# Shaping a nanobody against a CheB methylesterase domain

The starting design is a 120-residue nanobody that sits across a helix and neighboring loops of its target, the CheB-type methylesterase domain of protein-glutamate methylesterase/protein-glutamine glutaminase 2 from Pseudomonas fluorescens. All structures and binding effects here are inferred by computation, not measured.

Target sequence: PAPKRKAYKLVAIGTSTGGPVALQRVLTQLPANFPAPIVLIQHMPAAFTKAFAERLDKLCRISVKEAEDGDILRPGLALLAPGGKQMMVDGRGAVKILPGDERLNYKPCVDITFGSAAKSYSDKVLAVVLTGMGADGREGARLLKQGGSAVWAQDEASCVIYGMPMAIVKANLADAVYSLDDIGRHLVE

Starting nanobody: QVQLVESGGGMVQPGGSLRLSCAASGFTVSSHWMSWVRRAPGKGPEWVSTIFGDGGSTSYADSVKGRFTISRDNAKNTLYLQMNSLKPEDTALYYCATLEETSDSSYDHWGQGTQVTVSS

This is the structural model for those sequences.
Amino acid sequence: PAPKRKAYKLVAIGTSTGGPVALQRVLTQLPANFPAPIVLIQHMPAAFTKAFAERLDKLCRISVKEAEDGDILRPGLALLAPGGKQMMVDGRGAVKILPGDERLNYKPCVDITFGSAAKSYSDKVLAVVLTGMGADGREGARLLKQGGSAVWAQDEASCVIYGMPMAIVKANLADAVYSLDDIGRHLVE
Amino acid sequence: QVQLVESGGGMVQPGGSLRLSCAASGFTVSSHWMSWVRRAPGKGPEWVSTIFGDGGSTSYADSVKGRFTISRDNAKNTLYLQMNSLKPEDTALYYCATLEETSDSSYDHWGQGTQVTVSS
């Protein structure tokens, strides 16, 4: 069923393979006064995340930057997790940037950011999982759903790689499944 | 098969110029995002500049804007970094990195680096 309309305090978006194009398609649809802060987790190496954030910033009406330790979450700002590191949200409205742990398959890892959001924001998160290989984001999404937050997944037809969204759907965690071109519109409604 | 070989480093006085090269094989530079990253003594890696795939748009770290220019020569399959107005703070081992624009964005490839030393 369609997700219950709420005043979300945080939008969190996780992506992997095909994600740069997908993020651009979603974020360019958002108005400058988008009412929630956004965190973005794209599996991407350290050599590229700052440049990608700057590209998105030029194309979007919202602001986009690569996250730095202590950056404040605010409406109309999207913070992109830095490659090679991990990003957590804290309960004081900021992000914390931590070194990558060699034991983790992904740096940045969607599950880490989603899990921190579940801990800090209760039922006030909208998590969106877009195209990507693997299943990163599923365990964090499970925690978000247990806390009462909403989870959306990109549909198969619009994915470059239907892995991460499929993991969400098959675990019965998706509150909605949308094509890529519709996700931005639904975020604005 | 993907290989990146950096060259062009050396010792130069403050205010001088150097041009770094990154010779690529195993892929076409125009189909990849290409970055320069540097590692100064005692510091972690610092992103310097990126040139994106087919459109060739560029981005620069604030610390190098106006002084450094990233470019590529598709015929030679080579990435360049023109460094002008060099400062002692630019002293570092410089690496080039590549990311395939349309495939698995969780991988990159790095060269071995070329040393730039700016000292009086």

Numbering is sequential along each chain, with no antibody scheme. The binder's CDR1 meets nonpolar target residues P20, M44, A47, F48 and F52. CDR2 and framework W47 lie along the helix carrying target A51, E54 and R55, while CDR3 reaches the stretch from target Q42 to F48.

Each design edits the template, meaning the best design so far. Residues belong to the binder unless marked as the target's.

## 1. T50D

T50 in CDR2 rests against target A51. The T50D substitution is predicted to reduce affinity sharply. No reliable pose emerges, perhaps because a carboxylate is costly to bury against a nonpolar surface.

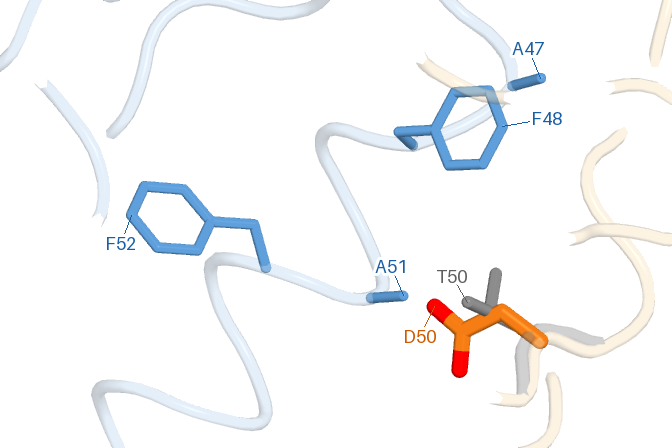
T50D overlaid on the template pose near target A47, F48 and A51, with the old side chain gray, the new one orange and target residues blue. These views use one predicted model apiece and draw its polar contacts as dashes; only those that persist from model to model count as bonds in the text.

## 2. S35F + F52K

S35 in CDR1 hydrogen-bonds to the backbone of target A47 and touches target A47 and F48. F52 in CDR2 lies against target A51 and R55. In this mutant, predicted binding is diminished. The nanobody sits differently, with F35 on target M133 and K52 bonded to the backbone of target L104. Either added bulk or added charge could disfavor the original seat.

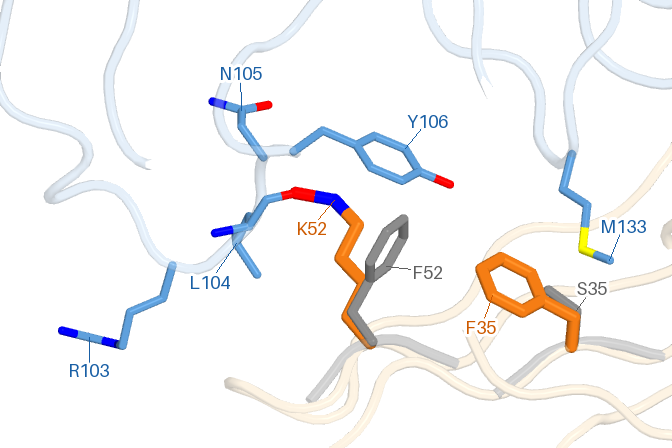
S35F + F52K near target L104 and M133, with the template overlaid on the new pose.

## 3. S35R + S106Y

S35 holds the backbone of target A47, while S106 in CDR3 only grazes target H43. Together the edits make modelled binding far weaker. The binder cannot be placed with confidence. Arginine may be too long for the serine's space, though tyrosine could share the blame.

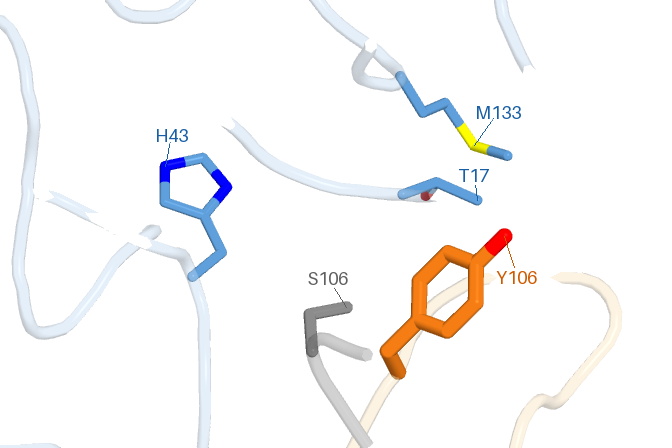
S106Y overlaid on the template pose near target T17, H43 and M133.

## 4. S59K + L99Q

S59 in CDR2 hydrogen-bonds to target E54, and L99 in CDR3 covers target P45 and F48. The computed verdict on this variant is strongly detrimental. No dependable pose remains. Lysine could in principle pair with glutamate, so a polar glutamine on the nonpolar patch is a plausible cause, but the edits are not separated.

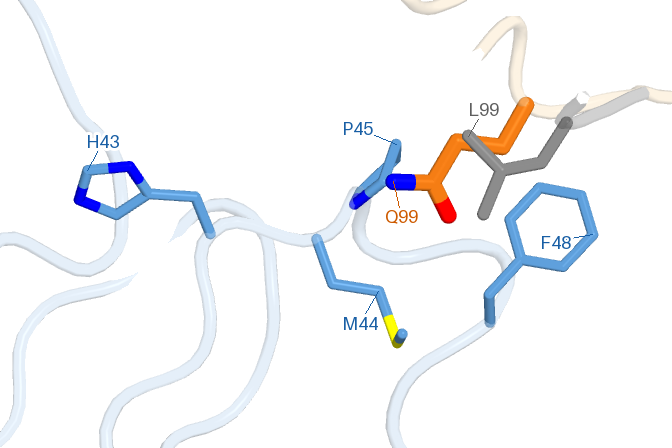
L99Q overlaid on the template pose near target P45 and F48.

## 5. L99F

The same leucine, on target P45 and F48, becomes aromatic. The L99F substitution enhances predicted affinity, and this design becomes the template. F99 keeps both contacts and adds target M44, suggesting that the broader ring fills the patch better. Further along CDR3, E101 gains contact with target G18 and P20, and the S103 backbone bonds to target T17. Framework W110 leaves target A47.

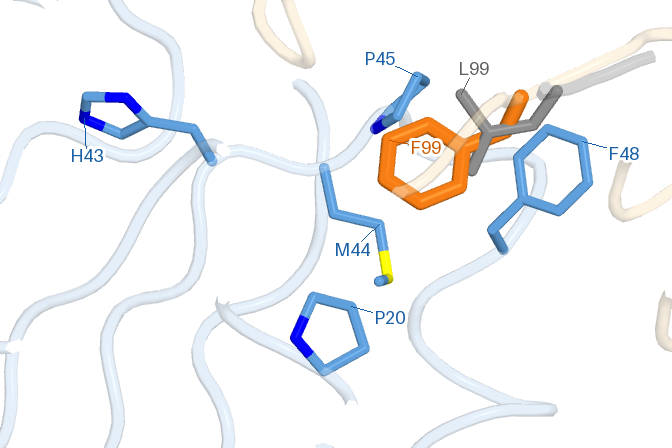
L99F beside target M44, P45 and F48.

## 6. S103P + S105G

In CDR3, the S103 backbone bonds to target T17, while S105 touches target H43 and bonds to its backbone. In this mutant, predicted binding is roughly preserved, and the template stays. P103 brushes target M133 and G105 has no lasting partner. A new bond from the T102 backbone to target T17 may help offset the losses.

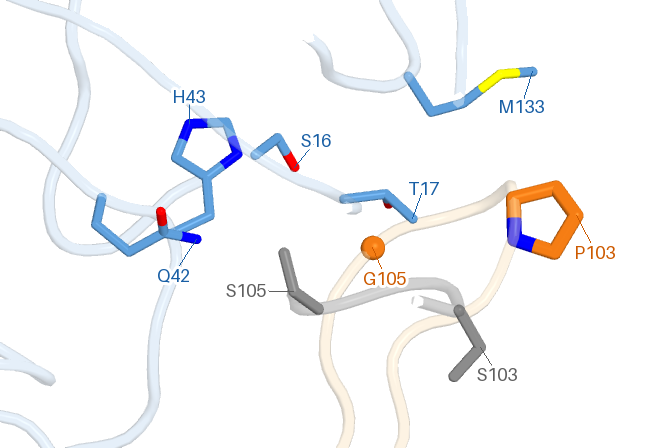
S103P + S105G near target T17, H43 and M133.

## 7. E101Q + S105G

E101 touches target P20 and shares a backbone-to-backbone hydrogen bond with target G18; S105 holds target H43. The edits make modelled binding little different, so neither is carried forward. Q101 meets target T17 and bonds to the backbone of target H43, possibly replacing the bond lost with the serine.

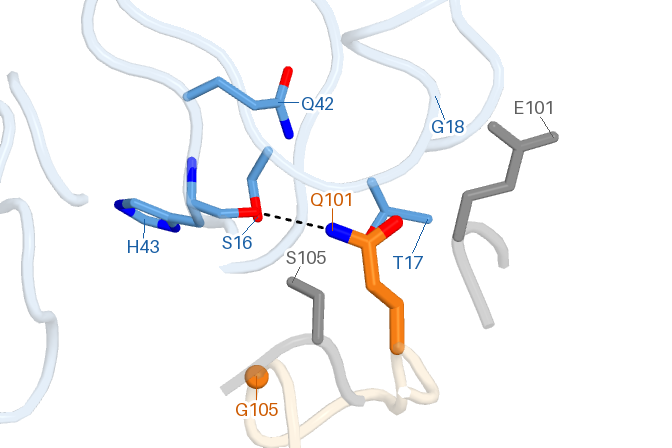
E101Q + S105G near target T17, G18 and H43, with the template overlaid on the new pose.

## 8. S35I + S106G

S35 sits against target A47 and F48, and in this template S106 touches target Y106. The predicted effect is severely detrimental. No trustworthy placement results. Isoleucine lacks serine's hydroxyl and may crowd the site, while glycine may loosen CDR3.

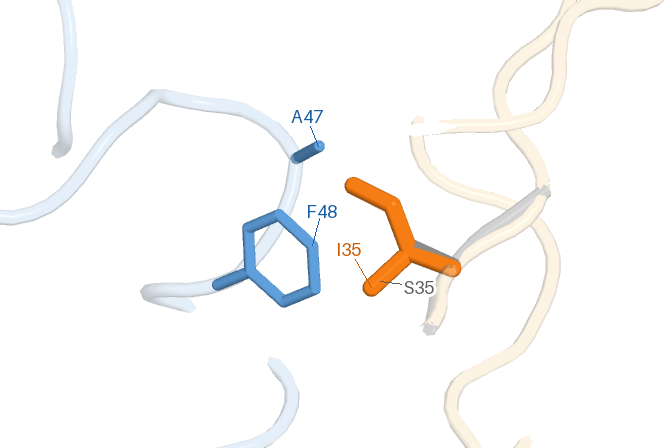
S35I overlaid on the template pose beside target A47 and F48.

## 9. F52Q + E101V

Binder F52 leans on target A51 and R55, and E101 on target G18 and P20. The double substitution greatly reduces predicted affinity. The pose shifts: Q52 bonds to the backbone of target N105, and V101 meets target F48 and F52. The salt bridge from D54 to target R55 and the bond from S59 to target E54 disappear. Both designs that remove the binder's ring at 52 move, suggesting that it helps seat CDR2, although neither isolates it.

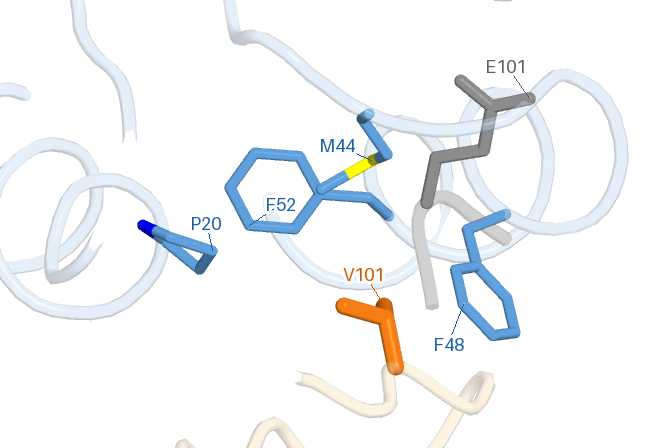
E101V near target P20, F48 and F52, with the template overlaid on the new pose.

## 10. T50I

T50, against target A51, trades its hydroxyl for a larger nonpolar group. In this mutant, computed binding is diminished. I50 reaches target F48 as well as A51, but S105 loses its bond to target H43. With aspartate also disfavored, the site seems to suit a small, uncharged residue. Extra contact is not automatically a gain.

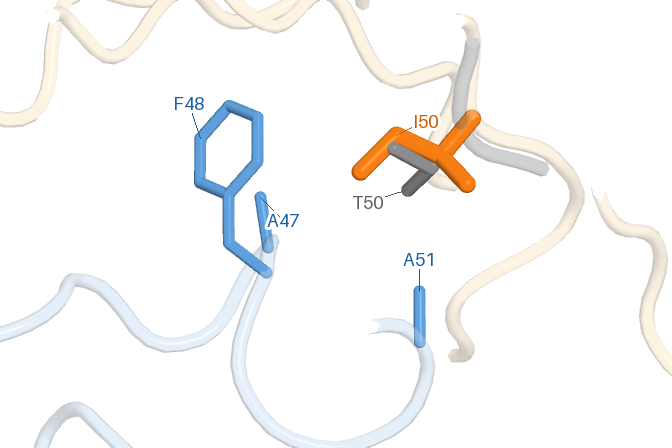
T50I beside target A47, F48 and A51.

## 11. M34W + A97M

M34 in CDR1 scarcely reaches target F48, while A97 at the base of CDR3 rests against it. The pair makes predicted binding much weaker. The pose becomes uncertain. Position 34 usually faces a nanobody's core, so tryptophan may strain the fold, and methionine at 97 may crowd the interface.

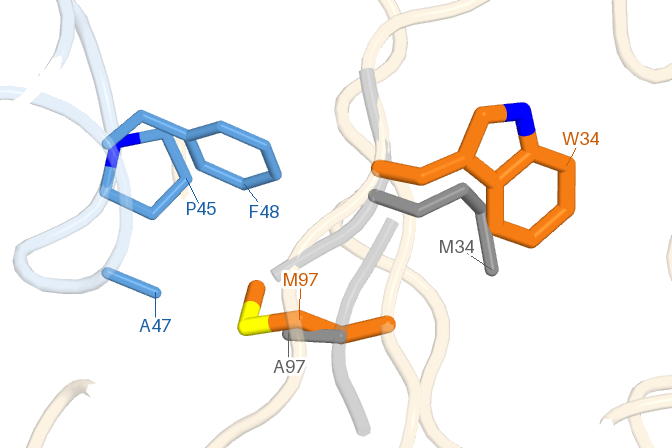
M34W + A97M near target P45, A47 and F48.

## 12. M34W + S35M

M34 skims target F48, and its neighbor S35 bonds to the backbone of target A47. The computed verdict is heavily detrimental. Again no convincing pose forms. Enlarging adjacent residues probably disturbs the fit of CDR1, though their separate effects are unknown.

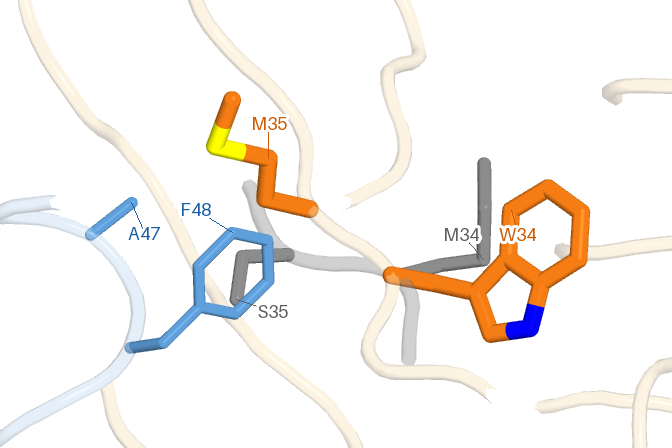
M34W + S35M beside target A47 and F48.

## 13. W33Q + F99V

W33 in CDR1 spans target P20, M44, F48 and F52, and F99 covers target M44, P45 and F48. These substitutions are predicted to reduce affinity steeply. The binder finds no reliable seat, plausibly because losing both rings leaves the hydrophobic patch poorly covered.

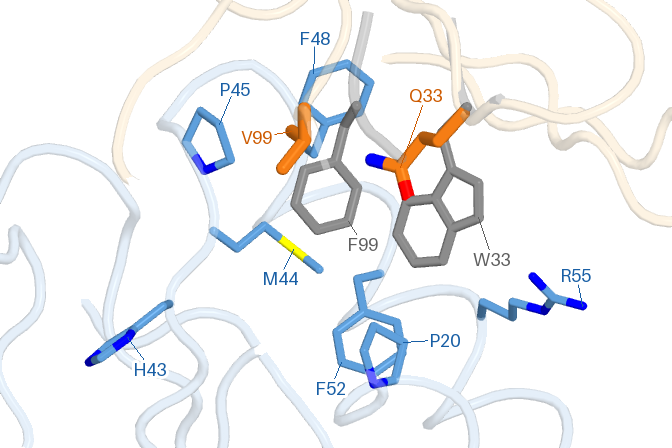
W33Q + F99V overlaid on the template pose near target P20, M44, P45, F48 and F52.

## 14. F52Y + E101Y

Binder F52 contacts target A51 and R55, and E101 contacts target G18 and P20. In this mutant, modelled binding is about the same, and the template is unchanged. Y52 keeps the ring's contacts and bonds to the backbone of target A51. Y101 lies against target S16, T17 and H43, bonding to target Q42 and the H43 backbone. However, S59, S103 and S105 lose hydrogen bonds, which may cancel the gains.

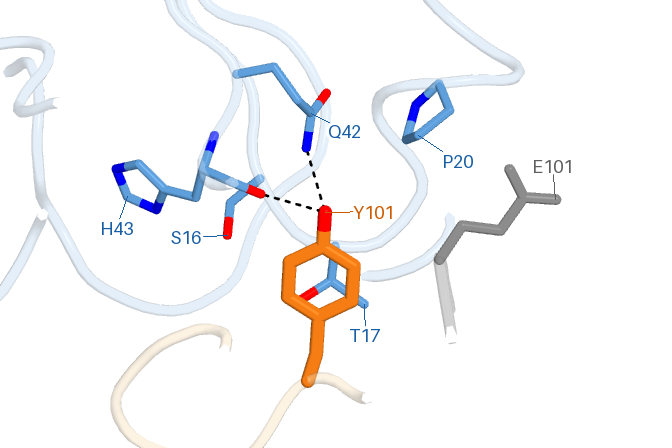
E101Y near target S16, T17, Q42 and H43, with the template overlaid on the new pose.

## 15. W33D + S105G

W33 covers the patch around target M44 and F48, and S105 holds target H43. The edits make expected binding far weaker. No pose is well supported. Since S105G is tolerated in designs 6 and 7, the likelier cause is a small, charged aspartate replacing the broad indole ring.

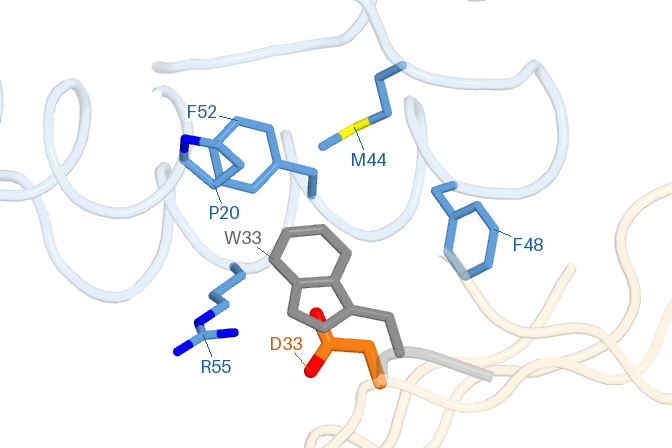
W33D beside target P20, M44, F48 and F52.

## 16. E101M + D108V

Both acidic residues lie in CDR3, E101 at target G18 and P20, and D108 at target P45. The variant is predicted to be highly detrimental. M101 still touches target P20 and V108 still touches target P45. The backbone bond to target G18 goes, but designs 6 and 7 tolerate that loss, so the contacts do not explain the drop.

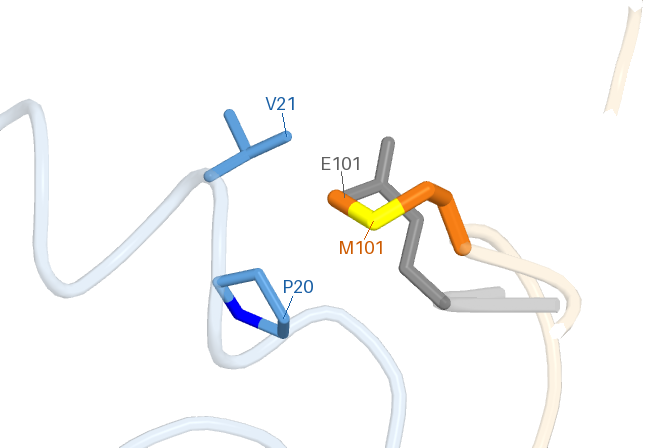
E101M beside target P20 and V21.

## 17. S105G + S106F

S105 bonds to the backbone of target H43, and S106 touches target Y106. The paired substitutions enhance predicted affinity, and both join the template. G105 has no stable contact, but F106 settles against target S16, H43 and P45. The T102 backbone bonds to target T17, while F99 leaves target M44. The new ring probably supplies the gain, perhaps with glycine letting the loop bend, but neither edit is tested alone.

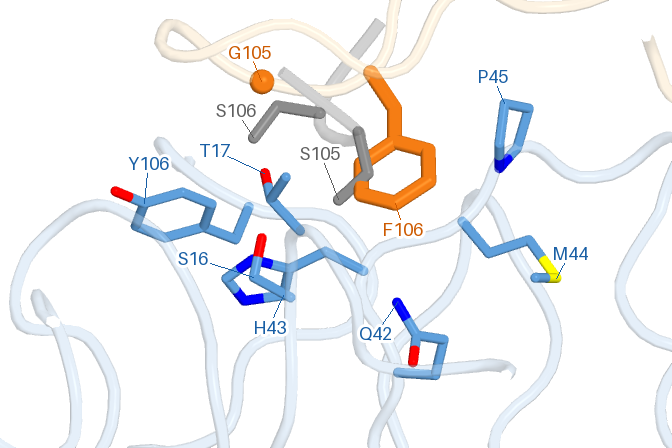
S105G + S106F near target S16, H43, P45 and Y106.

## 18. G55D + S103P

G55 in CDR2 has no consistent target partner, and S103 now only brushes target M133. In this mutant, predicted binding is enhanced, and both edits are kept. D55 forms a salt bridge with target R55, P103 rests on target I161, and the G105 backbone bonds to target T17. Charge pairing and a stiffer loop could both contribute.

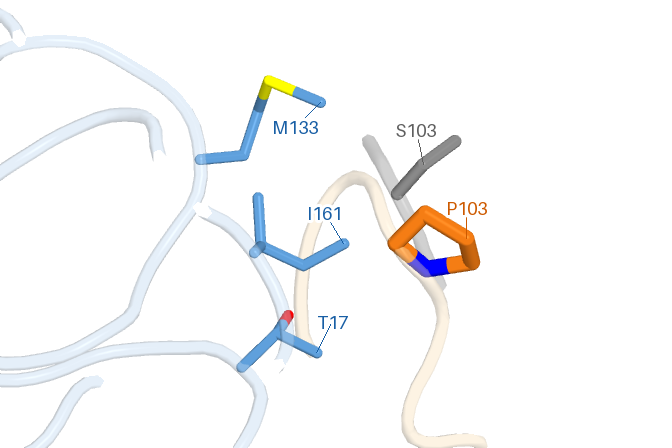
S103P near target T17, M133 and I161.

## What this target wants from a binder

The best design overall is design 18, carrying G55D + L99F + S103P + S105G + S106F. It is predicted to bind far better than the start, with a confidently modelled interface.

Final nanobody: QVQLVESGGGMVQPGGSLRLSCAASGFTVSSHWMSWVRRAPGKGPEWVSTIFGDDGSTSYADSVKGRFTISRDNAKNTLYLQMNSLKPEDTALYYCATFEETPDGFYDHWGQGTQVTVSS

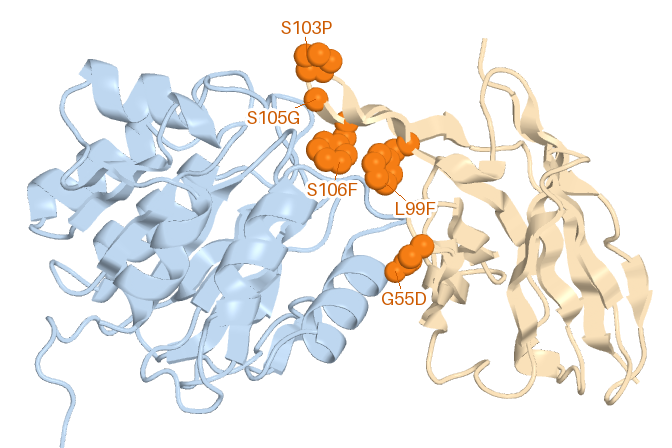
The final complex, with the target pale blue, the binder pale orange and side chains that differ from the start as orange spheres.

The predictions favor aromatic cover for the hydrophobic surface formed by target P20, M44, P45, F48 and F52, supplied here by binder W33, F99 and F106. Beside these rings, they favor small, neutral residues: S35 bonded to the backbone of target A47, and T50 against target A51.

Along the helix, the favored arrangement has phenylalanine or perhaps tyrosine at binder position 52, aspartates at 54 and 55 paired with target R55, and S59 bonded to target E54. The middle of CDR3 accepts more variety, with the best modelled loop placing P103 on target I161 and offering backbone bonds to target T17.

The predictions argue against bulk at binder positions 34, 35 and 97, charge or added size at 50, polar replacements for the rings at 33, 52 and 99, and making 101 and 108 nonpolar together. Apart from position 50, these cautions rest on paired edits, so they are firmer for the combinations than for any single residue.